# Mutations in a minibinder against phosphate butyryltransferase

The target is bacterial phosphate butyryltransferase.

Target sequence: MNQALEIKNLLVLARRDPIEAMRVAAGLTIHDHQVQILFLCEADLGTEEAKEYLELLEFSEIVPKTILPSMGNQIECLDGLDASRLMEEADQTISL

Starting binder sequence: SNPKLLRKFRRRLPKKASGEIEELAELYLSDREKLQKGLDELAKEGTKEFVKETGEDYSEETAKKIQRVFRNWLEVYVEIEAQ

All structures and binding effects are computed predictions, not measurements.

Round 1. N72S, when placed in the starting binder, unfavorably shifts predicted binding. N72, in binder helix 3, hydrogen-bonds to the backbone of target R23 and rests against target L56. Serine is shorter and may fail to reach either partner, although the variant has no reliable bound structure to confirm this. The starting binder remains the template, meaning the best design so far, on which each round builds.

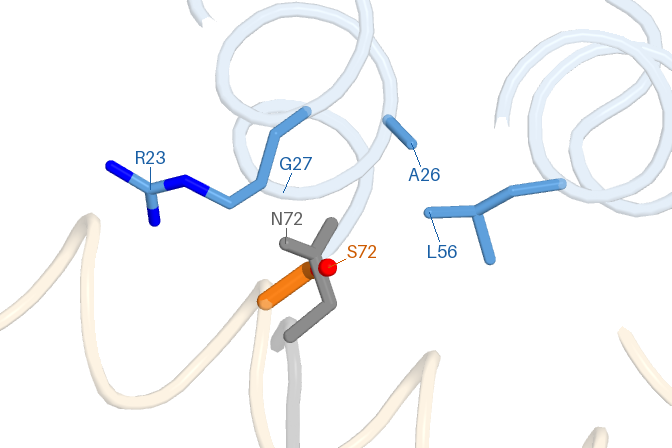
Binder mutation N72S, with the old side chain in gray, the new one in orange, and target R23, A26, G27 and L56 in blue. Throughout, dashed lines are the polar contacts of just the one model drawn; the text goes by what most predictions agree on, which may be fewer bonds.

Round 2. The L6V/N72Q variant shows much poorer predicted binding. In the template, L6 of helix 1 lies against target F59, while N72 bonds to the target backbone. The variant cannot be placed on the target with confidence. Valine shortens one side chain and glutamine lengthens the other, so either could spoil a close fit.

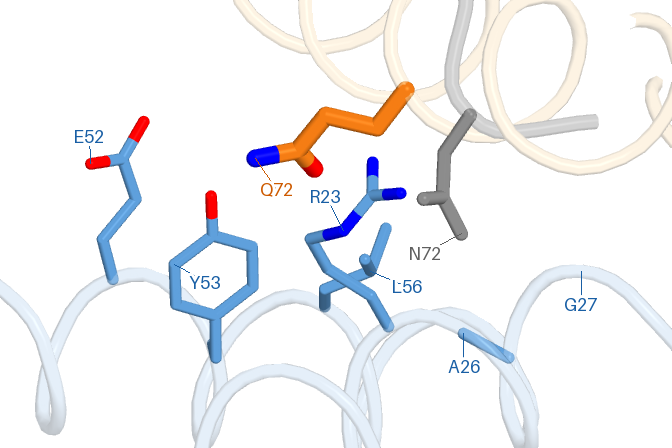
N72Q with target R23, A26, G27, E52, Y53 and L56.

Round 3. Scoring of I66W/N72F places its predicted binding about level with the template, which is kept. Binder F72 gives up the backbone hydrogen bond but covers target R23, A26, G27 and L56, while W66 reaches target F59 from a previously unengaged position. The binder shifts, gaining a salt bridge to target D32 and losing one to E61, among other changes. Added nonpolar contact may offset the lost polar bond.

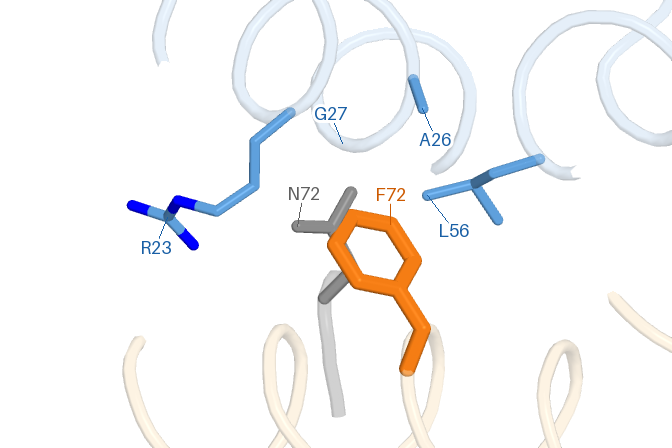
N72F with target R23, A26, G27 and L56.

Round 4. With R11T and E75F, predicted affinity roughly holds. Two salt bridges disappear, binder R11 to target E61 and binder E75 to target R23, and the new residues only graze target D32 and R23, respectively. Neither bridge appears essential here. The template is unchanged.

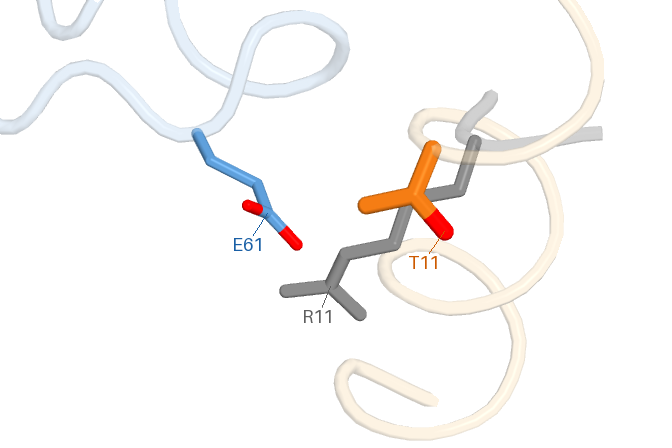
R11T with target E61.

Round 5. R10S/V76H is likely a major setback. Template R10 lies along target F59 and S60, and V76 sits on target G27 and L28. No dependable complex emerges for the variant. Serine lacks the reach of arginine, and histidine may be too bulky and polar for a spot so close to the target helix, but the two effects cannot be separated.

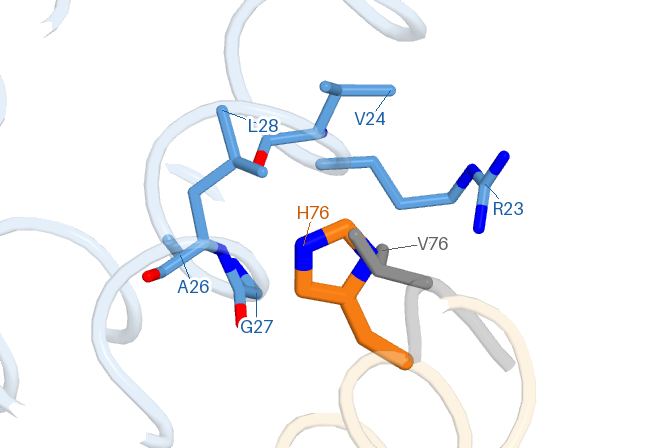
V76H, overlaid on the template's pose, with target R23, V24, A26, G27 and L28.

Round 6. Next to the template, the S18P/W73F variant is predicted to bind far worse, and its position on the target is uncertain. Binder S18 touches target I30, while W73 covers target G27 and I30 and hydrogen-bonds to T29. Phenylalanine has a smaller ring with no hydrogen-bond donor, and proline may distort helix 1. Either could account for the loss.

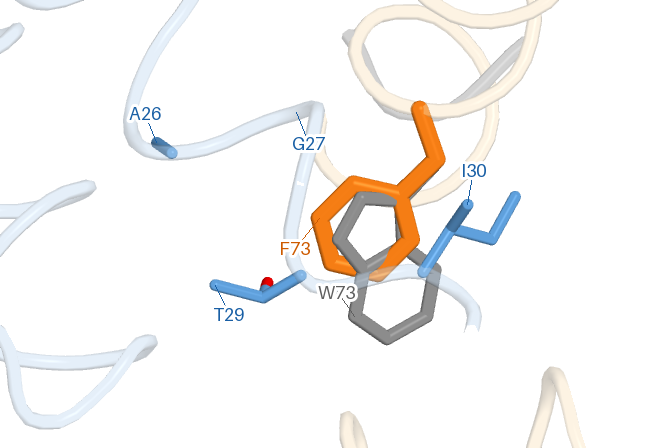
W73F with target A26, G27, T29 and I30.

Round 7. E22T, when placed in the template, leaves predicted binding about where it was. The shorter threonine drops the hydrogen bond from helix 1 to target H31, and binder Y77 also loses touch with that histidine. The bond therefore seems to contribute little. The mutation is not carried forward.

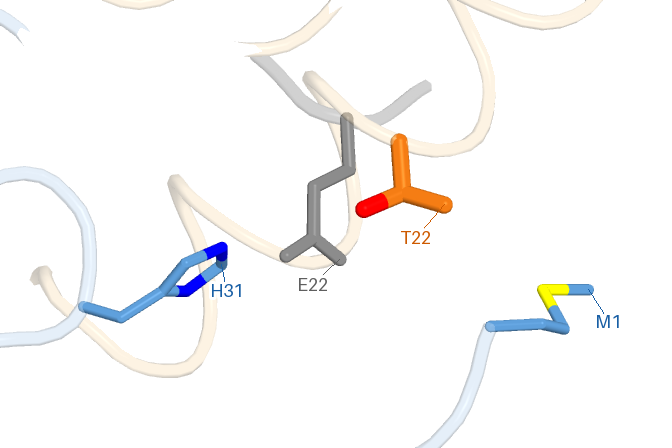
E22T with target M1 and H31.

Round 8. The N2L variant shows better predicted binding and becomes the template. N2, at the start of binder helix 1, has no lasting target contact, whereas leucine joins L6 against target F59. Covering more of this aromatic ring plausibly explains the gain. Binder R10 also trades its contact with target F59 for a salt bridge to D32, while binder R11 loses its bridge to target E61 and binder S18 leaves target I30.

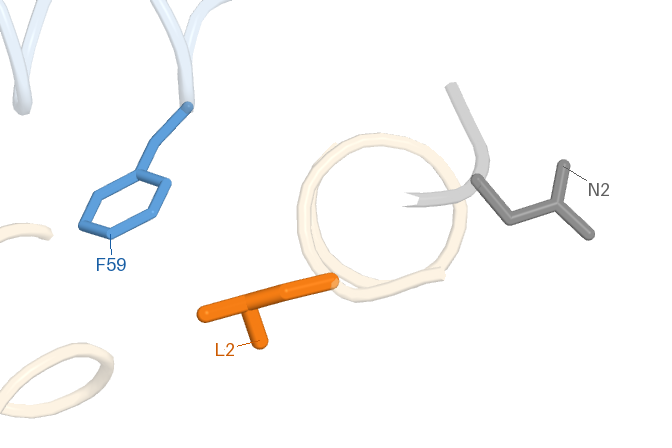
N2L with target F59, the earlier binder overlaid on the variant's pose.

Round 9. Scoring of L6Y/N72D places its predicted binding far below the template, with no trustworthy bound arrangement. Tyrosine puts a larger, more polar group where binder L6 meets target F59. Aspartate keeps the size of N72 but adds a charge and cannot donate a hydrogen bond to the backbone of target R23. Both are plausible causes.

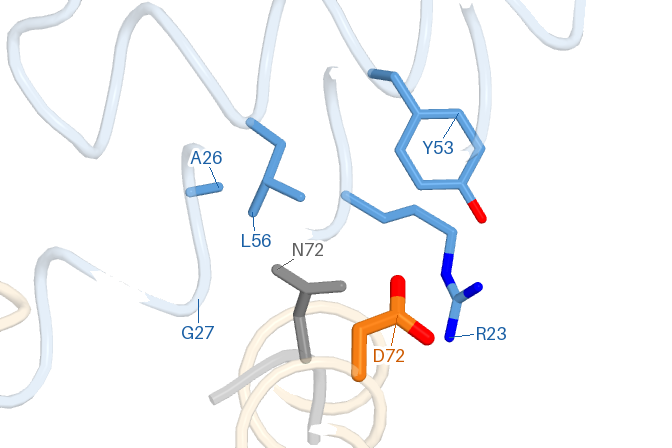
N72D with target R23, A26, G27, Y53 and L56.

Round 10. As a result of R68K and E79L, predicted affinity increases sharply, and both helix 3 mutations enter the template. Binder R68 contacts target E55, L56 and the backbone of E52, whereas K68 forms a salt bridge with E52. L79 has no stable contact, so the binder loses a bridge to target R23 but also sheds a negative charge near target E20. Elsewhere, binder P14, V69 and W73 gain contacts with target I30, L56 and the A26 backbone, respectively, and binder R10 loses a bridge to target E61. Better charge pairing or closer seating may be responsible, and neither mutation can be credited alone.

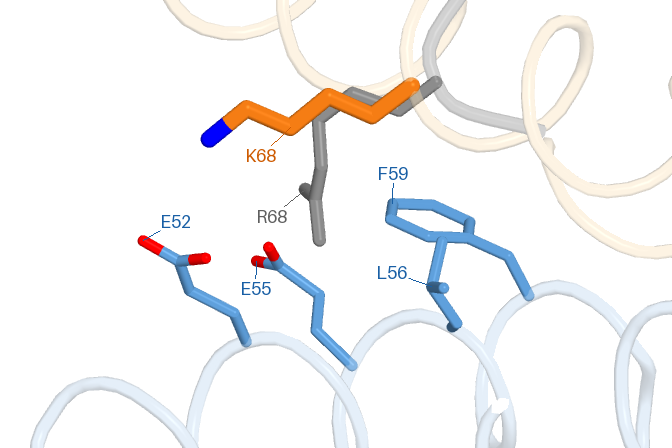
R68K with target E52, E55, L56 and F59.

Round 11. R10P/V76L is likely a severe setback, and the modelled complex is unreliable. Template R10 now hydrogen-bonds to the backbone of target T29, lies against T29 and I30, and pairs with D32. Proline cannot supply these polar bonds and tends to break helices. Leucine at binder position 76 remains nonpolar but may crowd target G27 and L28.

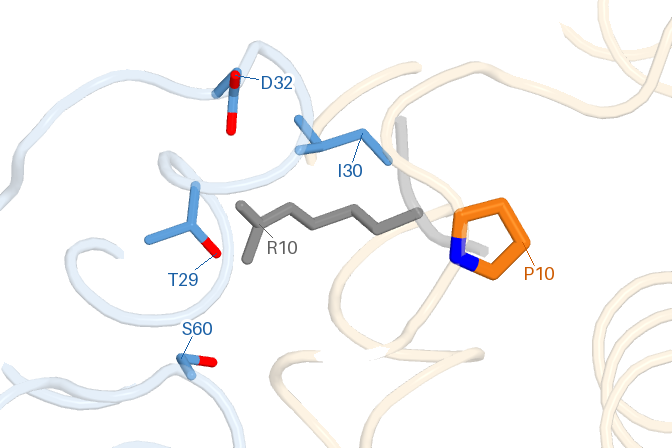
R10P, overlaid on the template's pose, with target T29, I30, D32 and S60.

Round 12. Next to the template, the N72L/L79Y variant is expected to bind much worse, and it finds no well-defined placement. Binder L79 has no regular partner to lose, which casts suspicion on position 72. Leucine cannot bond to the backbone of target R23 and may not offer the broad contact of phenylalanine in round 3. A penalty from the tyrosine remains possible.

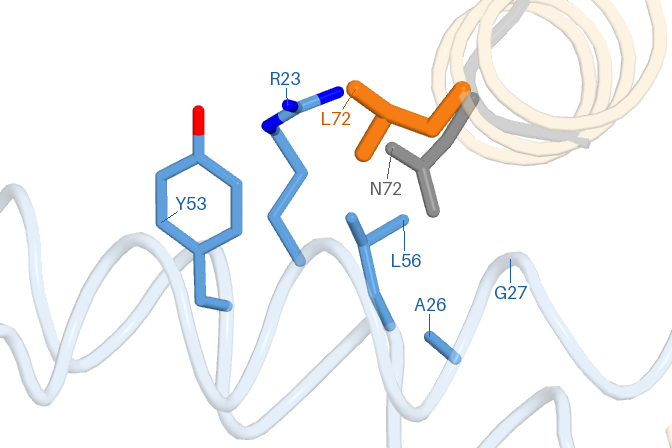
N72L, overlaid on the template's pose, with target R23, A26, G27, Y53 and L56.

Round 13. R7M and Y77H, when placed in the template, shift predicted binding strongly for the worse. Binder M7 touches target S60 and E61 but lacks the salt bridge that arginine makes to E61. Binder H77 keeps the tyrosine's contacts with target I30 and H31 and adds a hydrogen bond to H31. The lost charge, the smaller ring or both may outweigh that bond.

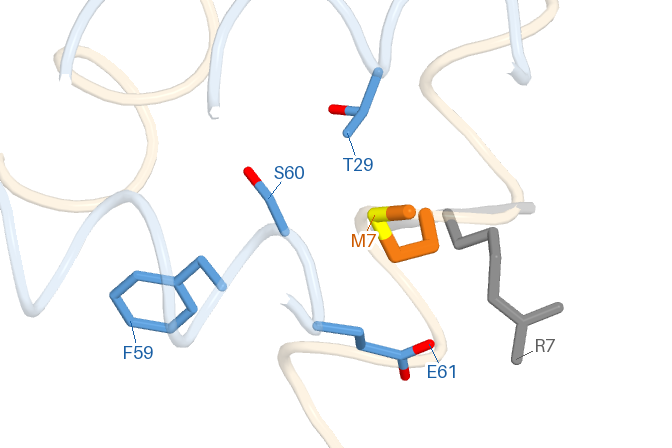
R7M with target T29, F59, S60 and E61.

Round 14. The A63K variant shows better predicted binding and is adopted as the template. Neither alanine nor lysine at this helix 3 position makes a persistent target contact, so the contacts do not explain the gain. Longer-range attraction to the acidic target surface is one possibility.

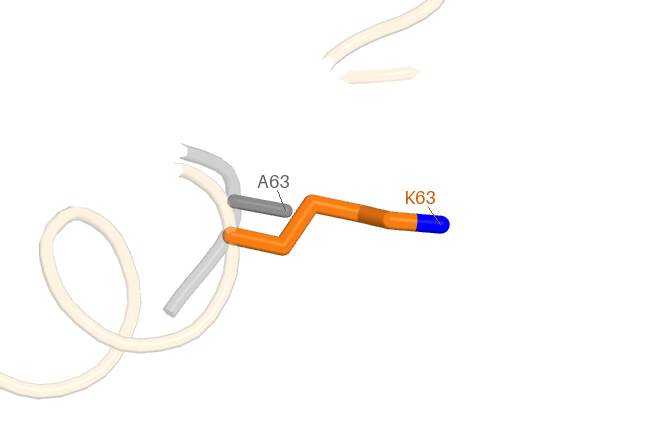
A63K, with no target residue near enough to be drawn.

Round 15. Scoring of P3V/K68I places its predicted binding well below the template, and its docking is uncertain. Template P3 sits against target F59 and E61, and K68 pairs with target E52. Isoleucine cannot keep that salt bridge, while valine may alter the start of helix 1. The large loss could come from either site.

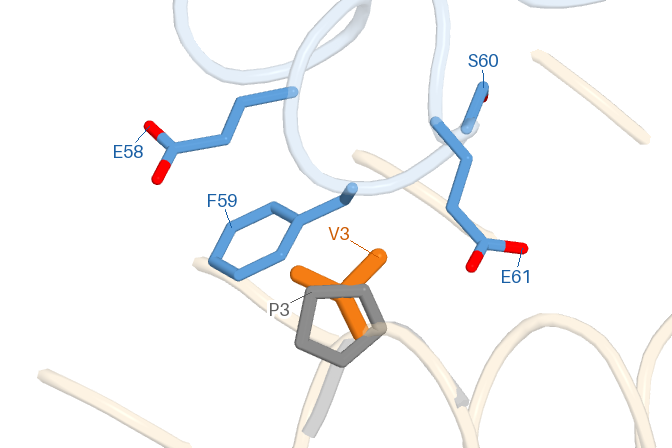
P3V, overlaid on the template's pose, with target E58, F59, S60 and E61.

Round 16. As a result of R7K and Y77L, predicted affinity decreases steeply. Binder K7 preserves the salt bridge to target E61 but not arginine's packing against it, and L77 still meets target I30 and H31. Binder P14 loses target H31, and binder V76 loses target L28. Keeping charge and hydrophobicity is apparently not enough, which suggests that shape matters at one or both positions.

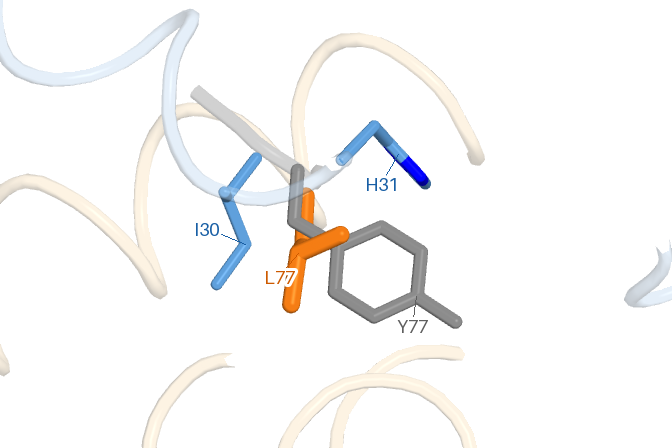
Y77L with target I30 and H31.

Round 17. L6W is likely a large setback. Binder L6 rests on target F59, and with tryptophan in its place no convincing complex is predicted. This single mutation shows that position 6 is sensitive in its own right. The site probably favors the size and shape of leucine, a reading consistent with the paired valine and tyrosine variants.

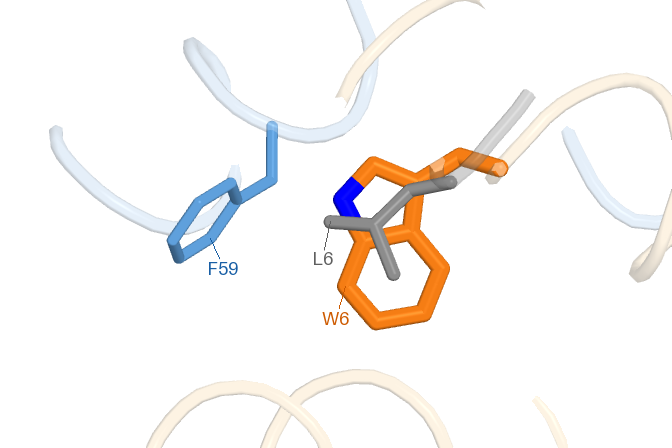
L6W with target F59.

Round 18. Next to the template, the R10Q/P14I variant is predicted to bind far worse, with no clear binding mode. Glutamine cannot replace the salt bridge from binder R10 to target D32, and isoleucine reshapes the spot where binder P14 meets target I30 and H31. All three R10 replacements fare badly, though each comes with a second mutation.

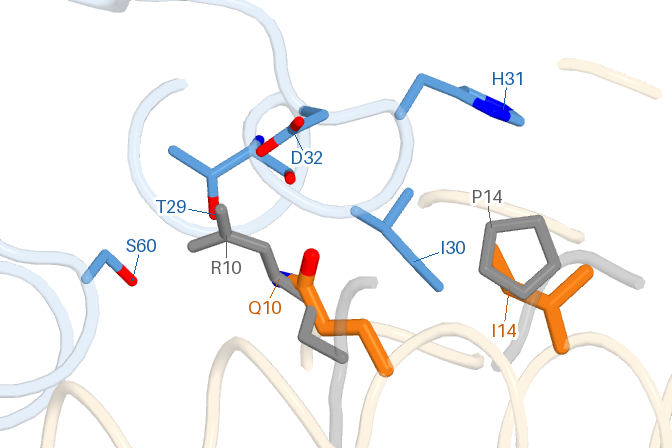
R10Q and P14I with target T29, I30, H31, D32 and S60.

Round 19. L13M and L79E, when placed in the template, favorably shift predicted binding, and both are kept. Binder M13 contacts target I30 as leucine does, perhaps with a more adaptable fit. Binder E79 restores the starting residue and its salt bridge to target R23, now without a close approach to target E20. Their separate contributions are unknown, but leucine at 79 is evidently not needed to sustain the earlier gain.

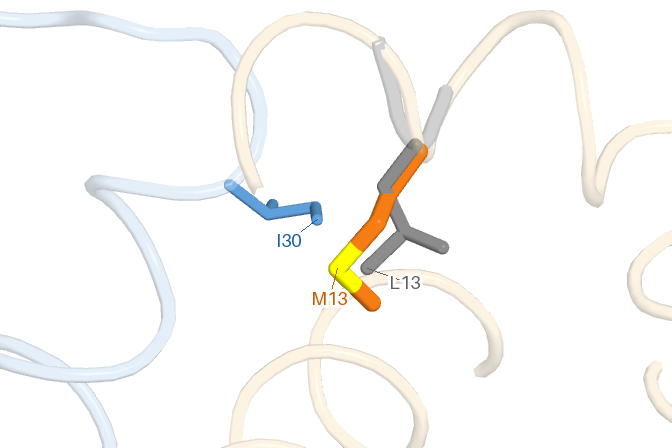
L13M with target I30.

The best design carries N2L, L13M, A63K and R68K. It is predicted to bind far better than the starting binder, and its interface is modelled with confidence.

Final binder sequence: SLPKLLRKFRRRMPKKASGEIEELAELYLSDREKLQKGLDELAKEGTKEFVKETGEDYSEETKKKIQKVFRNWLEVYVEIEAQ

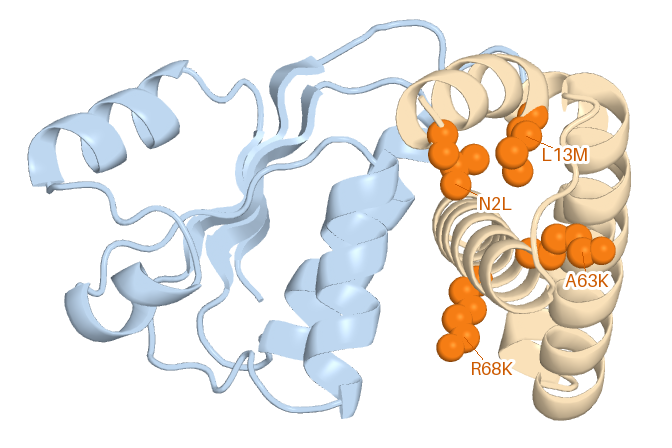
The final complex, with the target in pale blue, the binder in pale orange, and side chains that differ from the start as orange spheres.

The predictions favor a binder whose helices 1 and 3 cover two nonpolar patches. Target F59 takes binder L2, P3, L6 and V69, with leucine preferred at positions 2 and 6. The target helix from A26 to H31 takes binder M13, P14, W73, V76 and Y77. Here the favored set includes a tryptophan that both packs and hydrogen-bonds, a compact valine and a tyrosine, although these are tested only in paired mutations. Binder position 72 is well served by asparagine bonded to the backbone of target R23, and the only replacement tolerated is phenylalanine together with I66W.

Around these patches, the predictions favor complementary charges: binder R7 with target E61, binder R10 with target D32, binder K68 with target E52, and binder E79 with target R23. Lysine at binder position 63 helps without a direct contact, while positions 11, 22 and 75 tolerate the changes tried in the starting design.

The predictions disfavor tryptophan at binder position 6 and serine at 72. On the less direct evidence of paired mutations, they also argue against replacing R7 or R10, removing the charge at 68, enlarging V76, shrinking the aromatic side chains at 73 or 77, and adding prolines to helix 1.